# Editing a nanobody against glutaredoxin

Target, glutaredoxin: MSSKPKVVVWSKTGCHFCGEIKSYLESQNQPYENIQVDGNDALRDVLETKYGIRYVPVVEIGGDNKYEALLNPDLEELGKVLESYNQAV

Starting nanobody, numbered sequentially rather than by an antibody scheme: EVQLVESGGGLVKPGGSLRLSCAASGFTLSRTNNAWFRQAPGKEREFVSAISWDGRTRYADSVKGRFTISRDNAKNSLYLQMNSLRAEDTAVYYCAAWEFLSYSGGTRRVRGYWGQGTLVTVSS

The predicted pose of the binder on its target:
Amino acid sequence: MSSKPKVVVWSKTGCHFCGEIKSYLESQNQPYENIQVDGNDALRDVLETKYGIRYVPVVEIGGDNKYEALLNPDLEELGKVLESYNQAV
Amino acid sequence: EVQLVESGGGLVKPGGSLRLSCAASGFTLSRTNNAWFRQAPGKEREFVSAISWDGRTRYADSVKGRFTISRDNAKNSLYLQMNSLRAEDTAVYYCAAWEFLSYSGGTRRVRGYWGQGTLVTVSS
Repeated sequence: MSSKPKVVVWSKTGCHFCGEIKSYLESQNQPYENIQVDGNDALRDVLETKYGIRYVPVVEIGGDNKYEALLNPDLEELGKVLESYNQAV
Repeated sequence: EVQLVESGGGLVKPGGSLRLSCAASGFTLSRTNNAWFRQAPGKEREFVSAISWDGRTRYADSVKGRFTISRDNAKNSLYLQMNSLRAEDTAVYYCAAWEFLSYSGGTRRVRGYWGQGTLVTVSS
């Protein structure tokens, strides 16, 4: 029943919303990798290549070959998506 | 079902050329942002080249002038023409696509896909 997906959070310093997302993931015992884009145009170029945006937060959720990215999600939508992976059995 | 299948890898001498292909099925490639990434043994996967849904292209500095990305919408395929190959280009090359989903609840969702990879070996 429960299997935890790979989660990556794209964030920056001073981003309150990024902090709320990380705190939420921690409260759910969901491991995640953090990518800080502060002062790094190359990382923002990656976001633009993949998603057509240069802003954070971005949350990537899934597996090696197929995943979903949530661009600037609210916590309710993040929660629903994570719940779908935890119930994907 | 959605698939990205790379082909065209192989053994080639320095200075040679290869053309990689990536056939997409289960979605329309021209509605997605597309890219090639590569991963050499013992290294992290790195960006090579991208073409956006509207046709804009980008290249890593290390391949600029030698590699050309293109997309054939009629064949639903992505290509990477690799010229003037060097030993450091040796890697598994991956095709990737990012499909934009409906906007929901103030959140834009994107689905990402990766192929299984095709090996390129540049060696004398």

All structures and outcomes here are computed predictions, not measurements.

## Y103R

Does the nanobody gain or lose affinity with Y103R? It is predicted to gain. Neither side chain holds a lasting contact with the target, but neighboring S104 in the binder's CDR3 loop acquires a hydrogen bond to target E77, so the benefit may be indirect. This design becomes the parent sequence, the base for further edits.

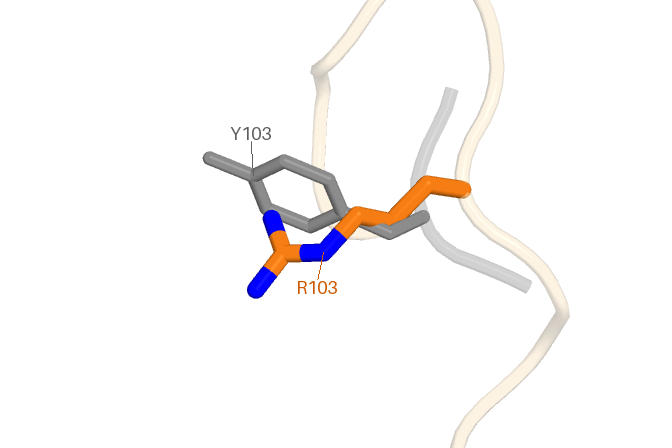
Y103R, with the old side chain gray and the new orange; target residues, otherwise blue, are too distant to appear. Only one of the repeated predictions is pictured each time, with dashes for its possible hydrogen bonds; the description keeps to bonds found in a majority of the models.

## W53L and T57I

Do W53L and T57I give glutaredoxin a stronger partner? Yes, the prediction is a stronger one. Neither CDR2 position engages the target before or after. Binder N33 gains a hydrogen bond to the backbone of target K50, though the contacts don't reveal which edit helps. Both join the parent sequence.

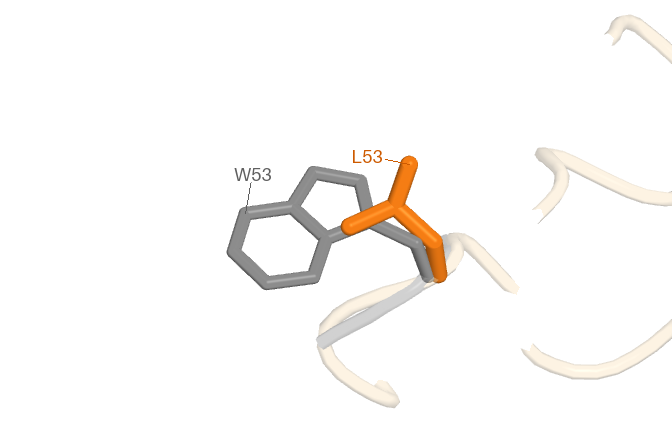
W53L, with no target residue near enough to draw.

## N33Y, W98A and R109F

What happens to affinity with N33Y, W98A and R109F? Predicted affinity falls sharply, and no reliable complex emerges. The edits remove N33's bonding amide, W98's ring against target K50 and Y51, and R109's charge, which pairs with target E68 and E77. Any of these losses could matter, and none of the edits is kept.

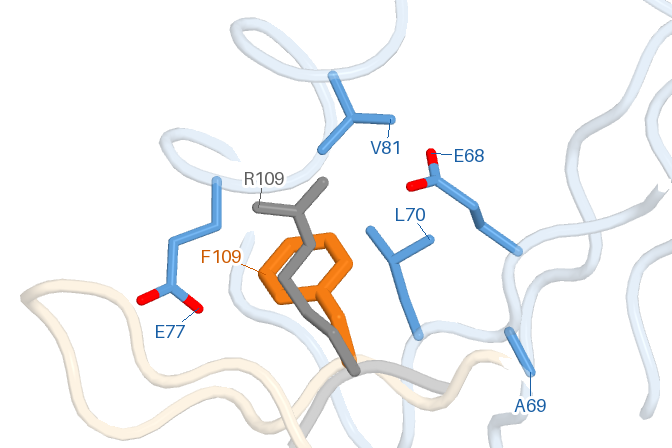
R109F beside target E68, L70 and E77.

## R56K, T107N and R109L

Is affinity gained or lost with R56K, T107N and R109L? Much is lost in the model, so the parent sequence stays. Binder position 56 only grazes target E48 either way. N107 gives up threonine's contacts with target L70, P73, D74 and E77, while L109 touches target E68 but cannot form arginine's salt bridges. These CDR3 losses are the likelier causes.

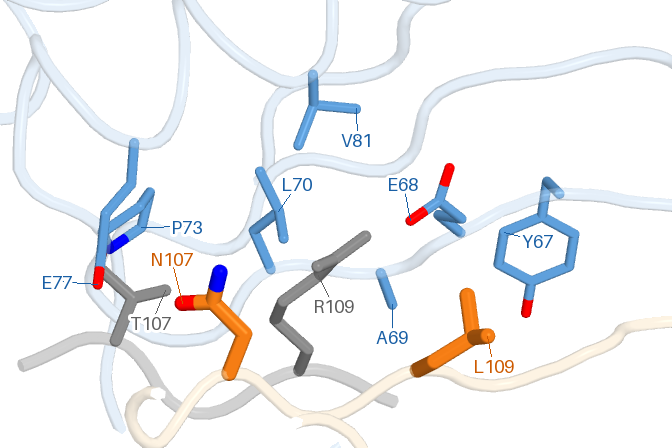
R109L and T107N near target E68, L70, P73 and E77.

## F100I, R111D and Y113S

Do F100I, R111D and Y113S make a stronger partner? No, a far weaker one is predicted, with no dependable placement, and the edits are dropped. The binder loses the aromatic rings resting on target Y51 and K66. Aspartate at 111 may also repel the target's nearby E68.

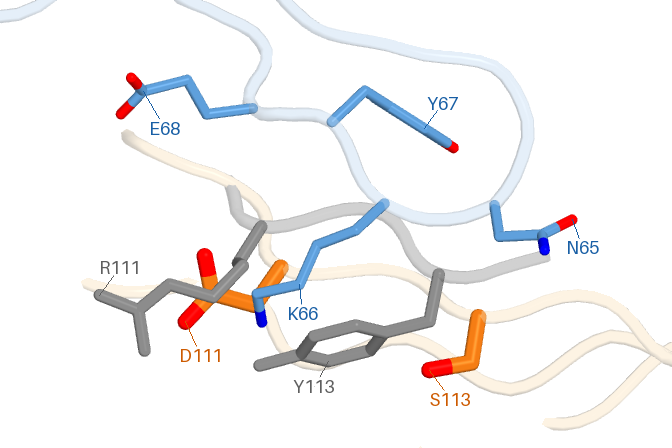
Y113S and R111D near target K66, Y67 and E68.

## R109S and V110L

How does affinity respond to R109S and V110L? Computed affinity drops steeply, leaving the binding geometry uncertain and the parent sequence unchanged. Serine cannot replace R109's salt bridges. V110 sits against target Y51 and L71 while bonding backbone to backbone with A69, a fit the larger leucine might disturb.

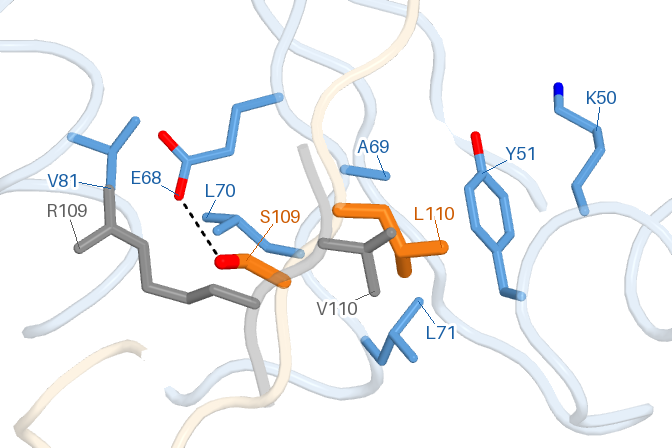
V110L and R109S among target Y51, E68, A69 and L71.

## N33S and R108W

Does a design with N33S and R108W gain or lose affinity? It is predicted to lose heavily and is discarded. In the parent sequence, N33 bonds to target K50's backbone, and R108 lies against target L71 with their backbones paired. Serine may be too short or tryptophan too bulky, but there is no trustworthy structure to check.

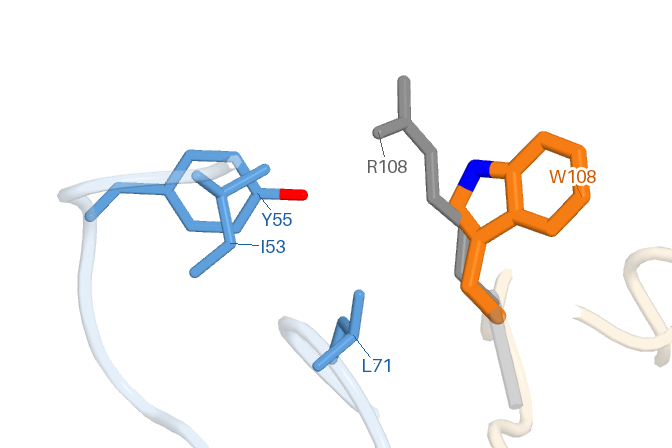
R108W near target I53, Y55 and L71.

## G112L

Does G112L give the target a stronger partner? No, the modelled partner is much weaker and has no well-defined position on the target. Binder G112 makes a backbone hydrogen bond with target Y67. Glycine fits tight spaces and unusual backbone angles, either of which may matter here, and it stays.

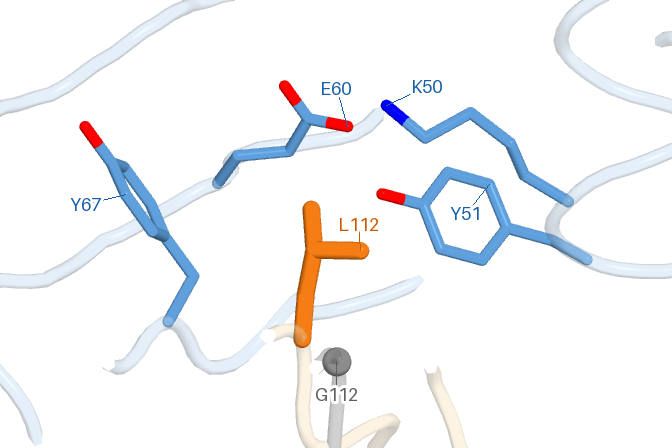
G112L beside target K50, Y51 and Y67.

## R58K, R109K and G112D

What do R58K, R109K and G112D do to affinity? It falls a long way in the prediction, and the edits are set aside. The binder shifts: K58 trades a hydrogen bond to target T49 for salt bridges with D45 and E48, but nears the target's positive R54. K109 loses arginine's salt bridges, and D112's backbone bond moves from target Y67 to N65. Binder R108 also loses its backbone bond to target L71, suggesting that new charge pairs cannot compensate for a displaced CDR3.

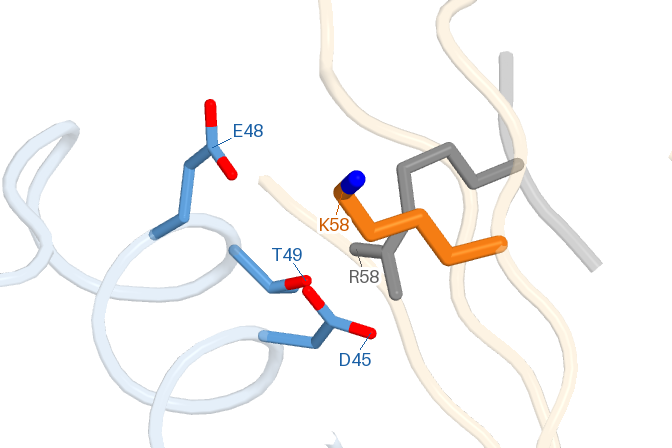
R58K with target D45, E48 and T49.

## W98L and F100S

Do W98L and F100S add affinity or cost it? They are predicted to cost a great deal, and neither is kept. Binder W98 and F100 both lean on target Y51, and W98 also hydrogen bonds to target Y67. Smaller side chains probably cover this patch poorly, although the new complex is too uncertain to inspect.

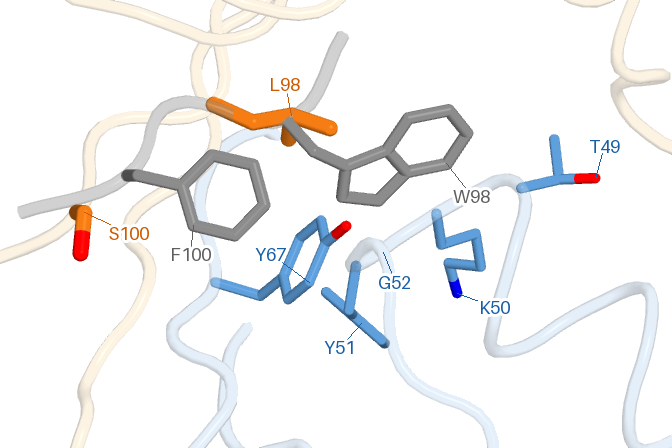
W98L and F100S near target K50, Y51 and Y67.

## G112F and Y113Q

Is the binder a stronger partner with G112F and Y113Q? No, it is expected to be far weaker, so the parent sequence stands. F112 keeps the backbone bond and adds packing against target K50 and Y67, while Q113 still touches target K66. However, binder N33, R58 and W98 lose their hydrogen bonds to the target, perhaps the price of accommodating the ring.

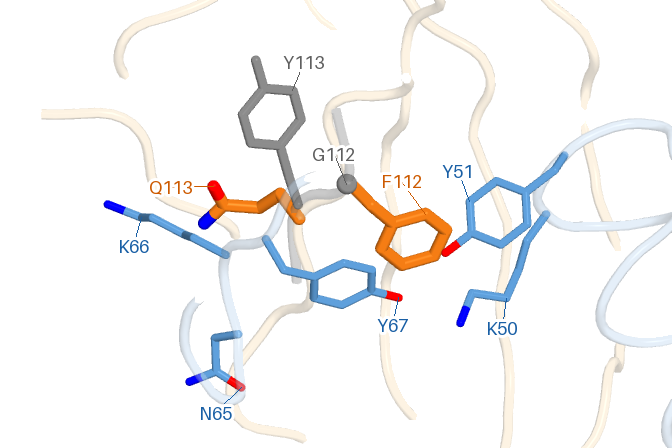
G112F and Y113Q near target K50, K66 and Y67.

## R58N and W98Y

What happens to affinity when R58N and W98Y are introduced? Modelled affinity falls sharply, and both edits are left behind. The shorter N58 no longer reaches target T49. Y98 rests against target K50 and Y67 but lacks tryptophan's contact with Y51 and hydrogen bond to Y67. Either edit could be responsible.

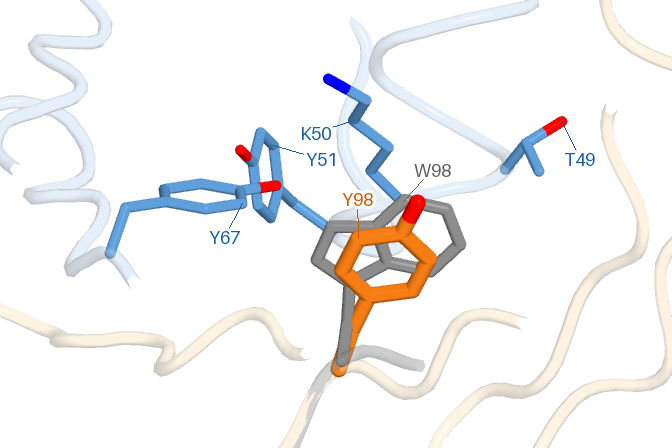
W98Y beside target K50, Y51 and Y67.

## T32A, N33Q and S102G

Does the binder gain or lose affinity with T32A, N33Q and S102G? It gains predicted affinity, and all three enter the parent sequence. In CDR1, Q33 hydrogen bonds to the target backbone at E48 and T49 instead of K50, while framework F37 settles against target T49. Positions 32 and 102 make no lasting contact, so glutamine's longer reach is a plausible explanation, though it is not tested alone.

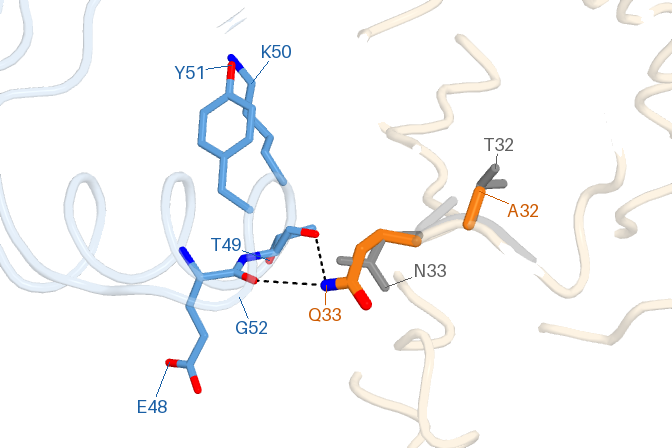
N33Q and T32A near target E48, T49 and K50.

## W98Y, R111L and Y113W

Do W98Y, R111L and Y113W yield a stronger partner? No, a much weaker one is computed, without a credible binding arrangement, and the edits are dropped. Binder R111 only brushes the target, so suspicion falls more on replacing W98, at target K50, Y51 and Y67, or Y113, at target K66.

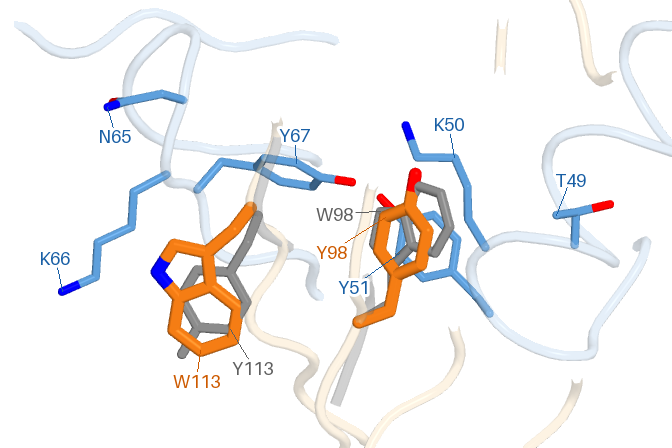
W98Y and Y113W near target K50, Y51, K66 and Y67.

## T107A

How does T107A affect affinity? Predicted affinity falls, so threonine stays. It nestles against target L70, P73 and E77 and hydrogen bonds to the backbone of D74, whereas alanine retains only the P73 contact. The site appears to suit threonine's combination of a hydroxyl and a compact, branched shape.

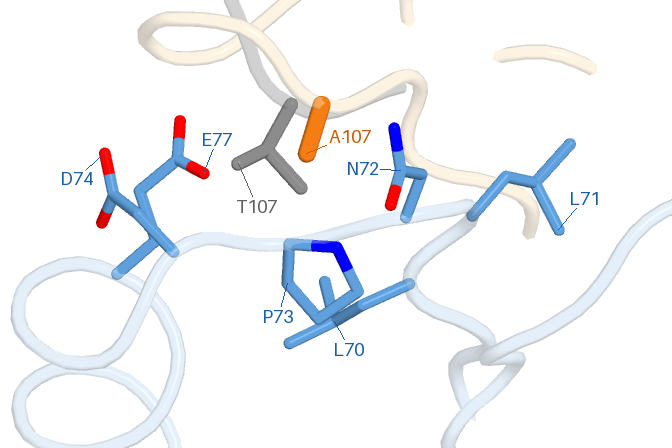
T107A with target L70, P73, D74 and E77.

## W98E

Does W98E gain or lose affinity relative to the parent sequence? It loses affinity in the model and is not kept. Glutamate forms a salt bridge with target K50 but gives up the Y51 packing and Y67 hydrogen bond, and binder Q33 loses its bond to target E48. The charge pair and added framework contacts apparently fall short of replacing the ring.

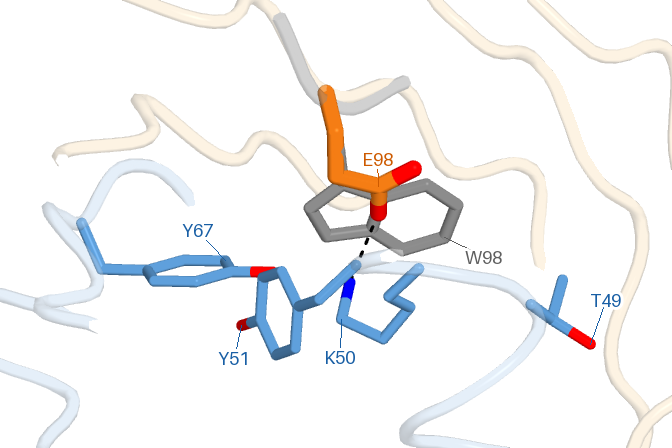
W98E beside target K50, Y51 and Y67.

## A35S, T107M and G112S

Does glutaredoxin get a stronger partner from A35S, T107M and G112S? No, the prediction is far weaker, with the complex unresolved, and the parent sequence stays. Binder A35 scarcely meets target T49. Losing T107's hydroxyl or adding a side chain at 112 seems more consequential, since edits at each position also lower predicted affinity alone.

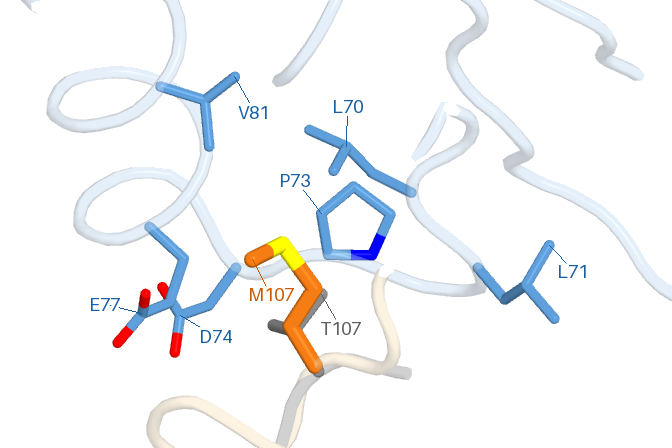
T107M near target L70, P73, D74 and E77.

## W98P, L101F and S104M

Where does affinity go with W98P, L101F and S104M? It is predicted to plunge, leaving no reliable structure, and the edits are discarded. Proline removes W98's ring and constrains the backbone, while methionine lacks the hydroxyl that S104 offers target E77. Binder L101 only skims target E68, so its role is unclear.

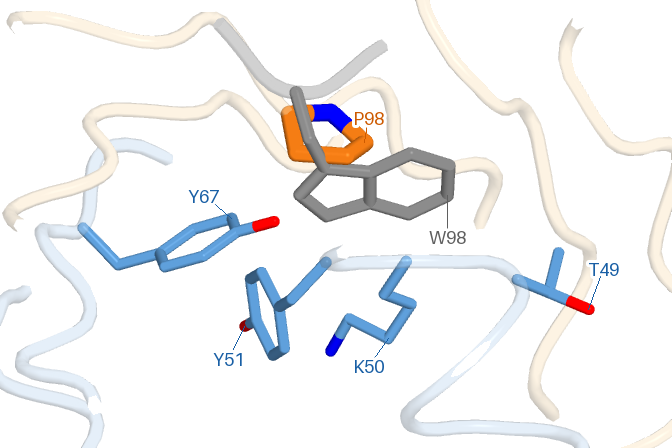
W98P beside target K50, Y51 and Y67.

## W98E, G105Y and T107W

Is affinity gained or lost with W98E, G105Y and T107W? A large loss is predicted, and the design, which has no clear placement, is not kept. W98E alone has a milder effect, so the other edits likely add harm. Their large rings may crowd the target around P73, D74 and E77.

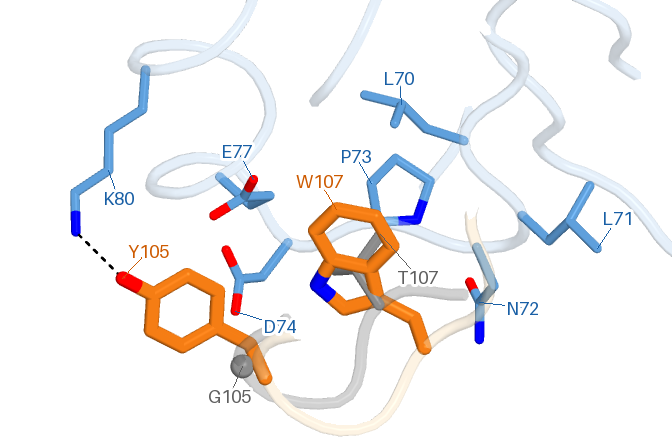
T107W and G105Y near target P73, D74 and E77.

## The resulting design

The best design overall carries T32A, N33Q, W53L, T57I, S102G and Y103R. It is predicted to bind far better than the starting nanobody, with moderate confidence in its interface.

Final sequence: EVQLVESGGGLVKPGGSLRLSCAASGFTLSRAQNAWFRQAPGKEREFVSAISLDGRIRYADSVKGRFTISRDNAKNSLYLQMNSLRAEDTAVYYCAAWEFLGRSGGTRRVRGYWGQGTLVTVSS

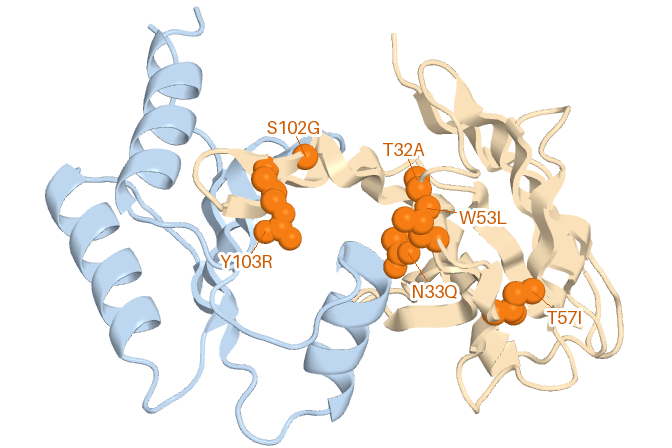
The final complex, with glutaredoxin pale blue, the nanobody pale orange and side chains that differ from the start as orange spheres.

## What glutaredoxin wants from a binder

The predictions favor a binder whose backbone pairs with the target's, as R108, V110, G112 and W114 do with target L71, A69, Y67 and N65. Single edits give the clearest side chain preferences: glycine at 112, a compact hydroxyl-bearing threonine at 107, and tryptophan at 98 to cover target K50 and Y51 and bond with Y67.

Combined edits suggest, less firmly, arginine at 109 facing target E68, a small hydrophobic residue at 110, and tyrosine at 113 against target K66. Around target T49, they favor long hydrogen bond donors such as the binder's Q33 and R58.

The predictions argue against adding bulk at 107 or 112, or trading existing packing and hydrogen bonds for new salt bridges. The improved designs all leave W98 and the stretch from 107 to 114 intact, changing only position 33 and residues with no lasting target contact.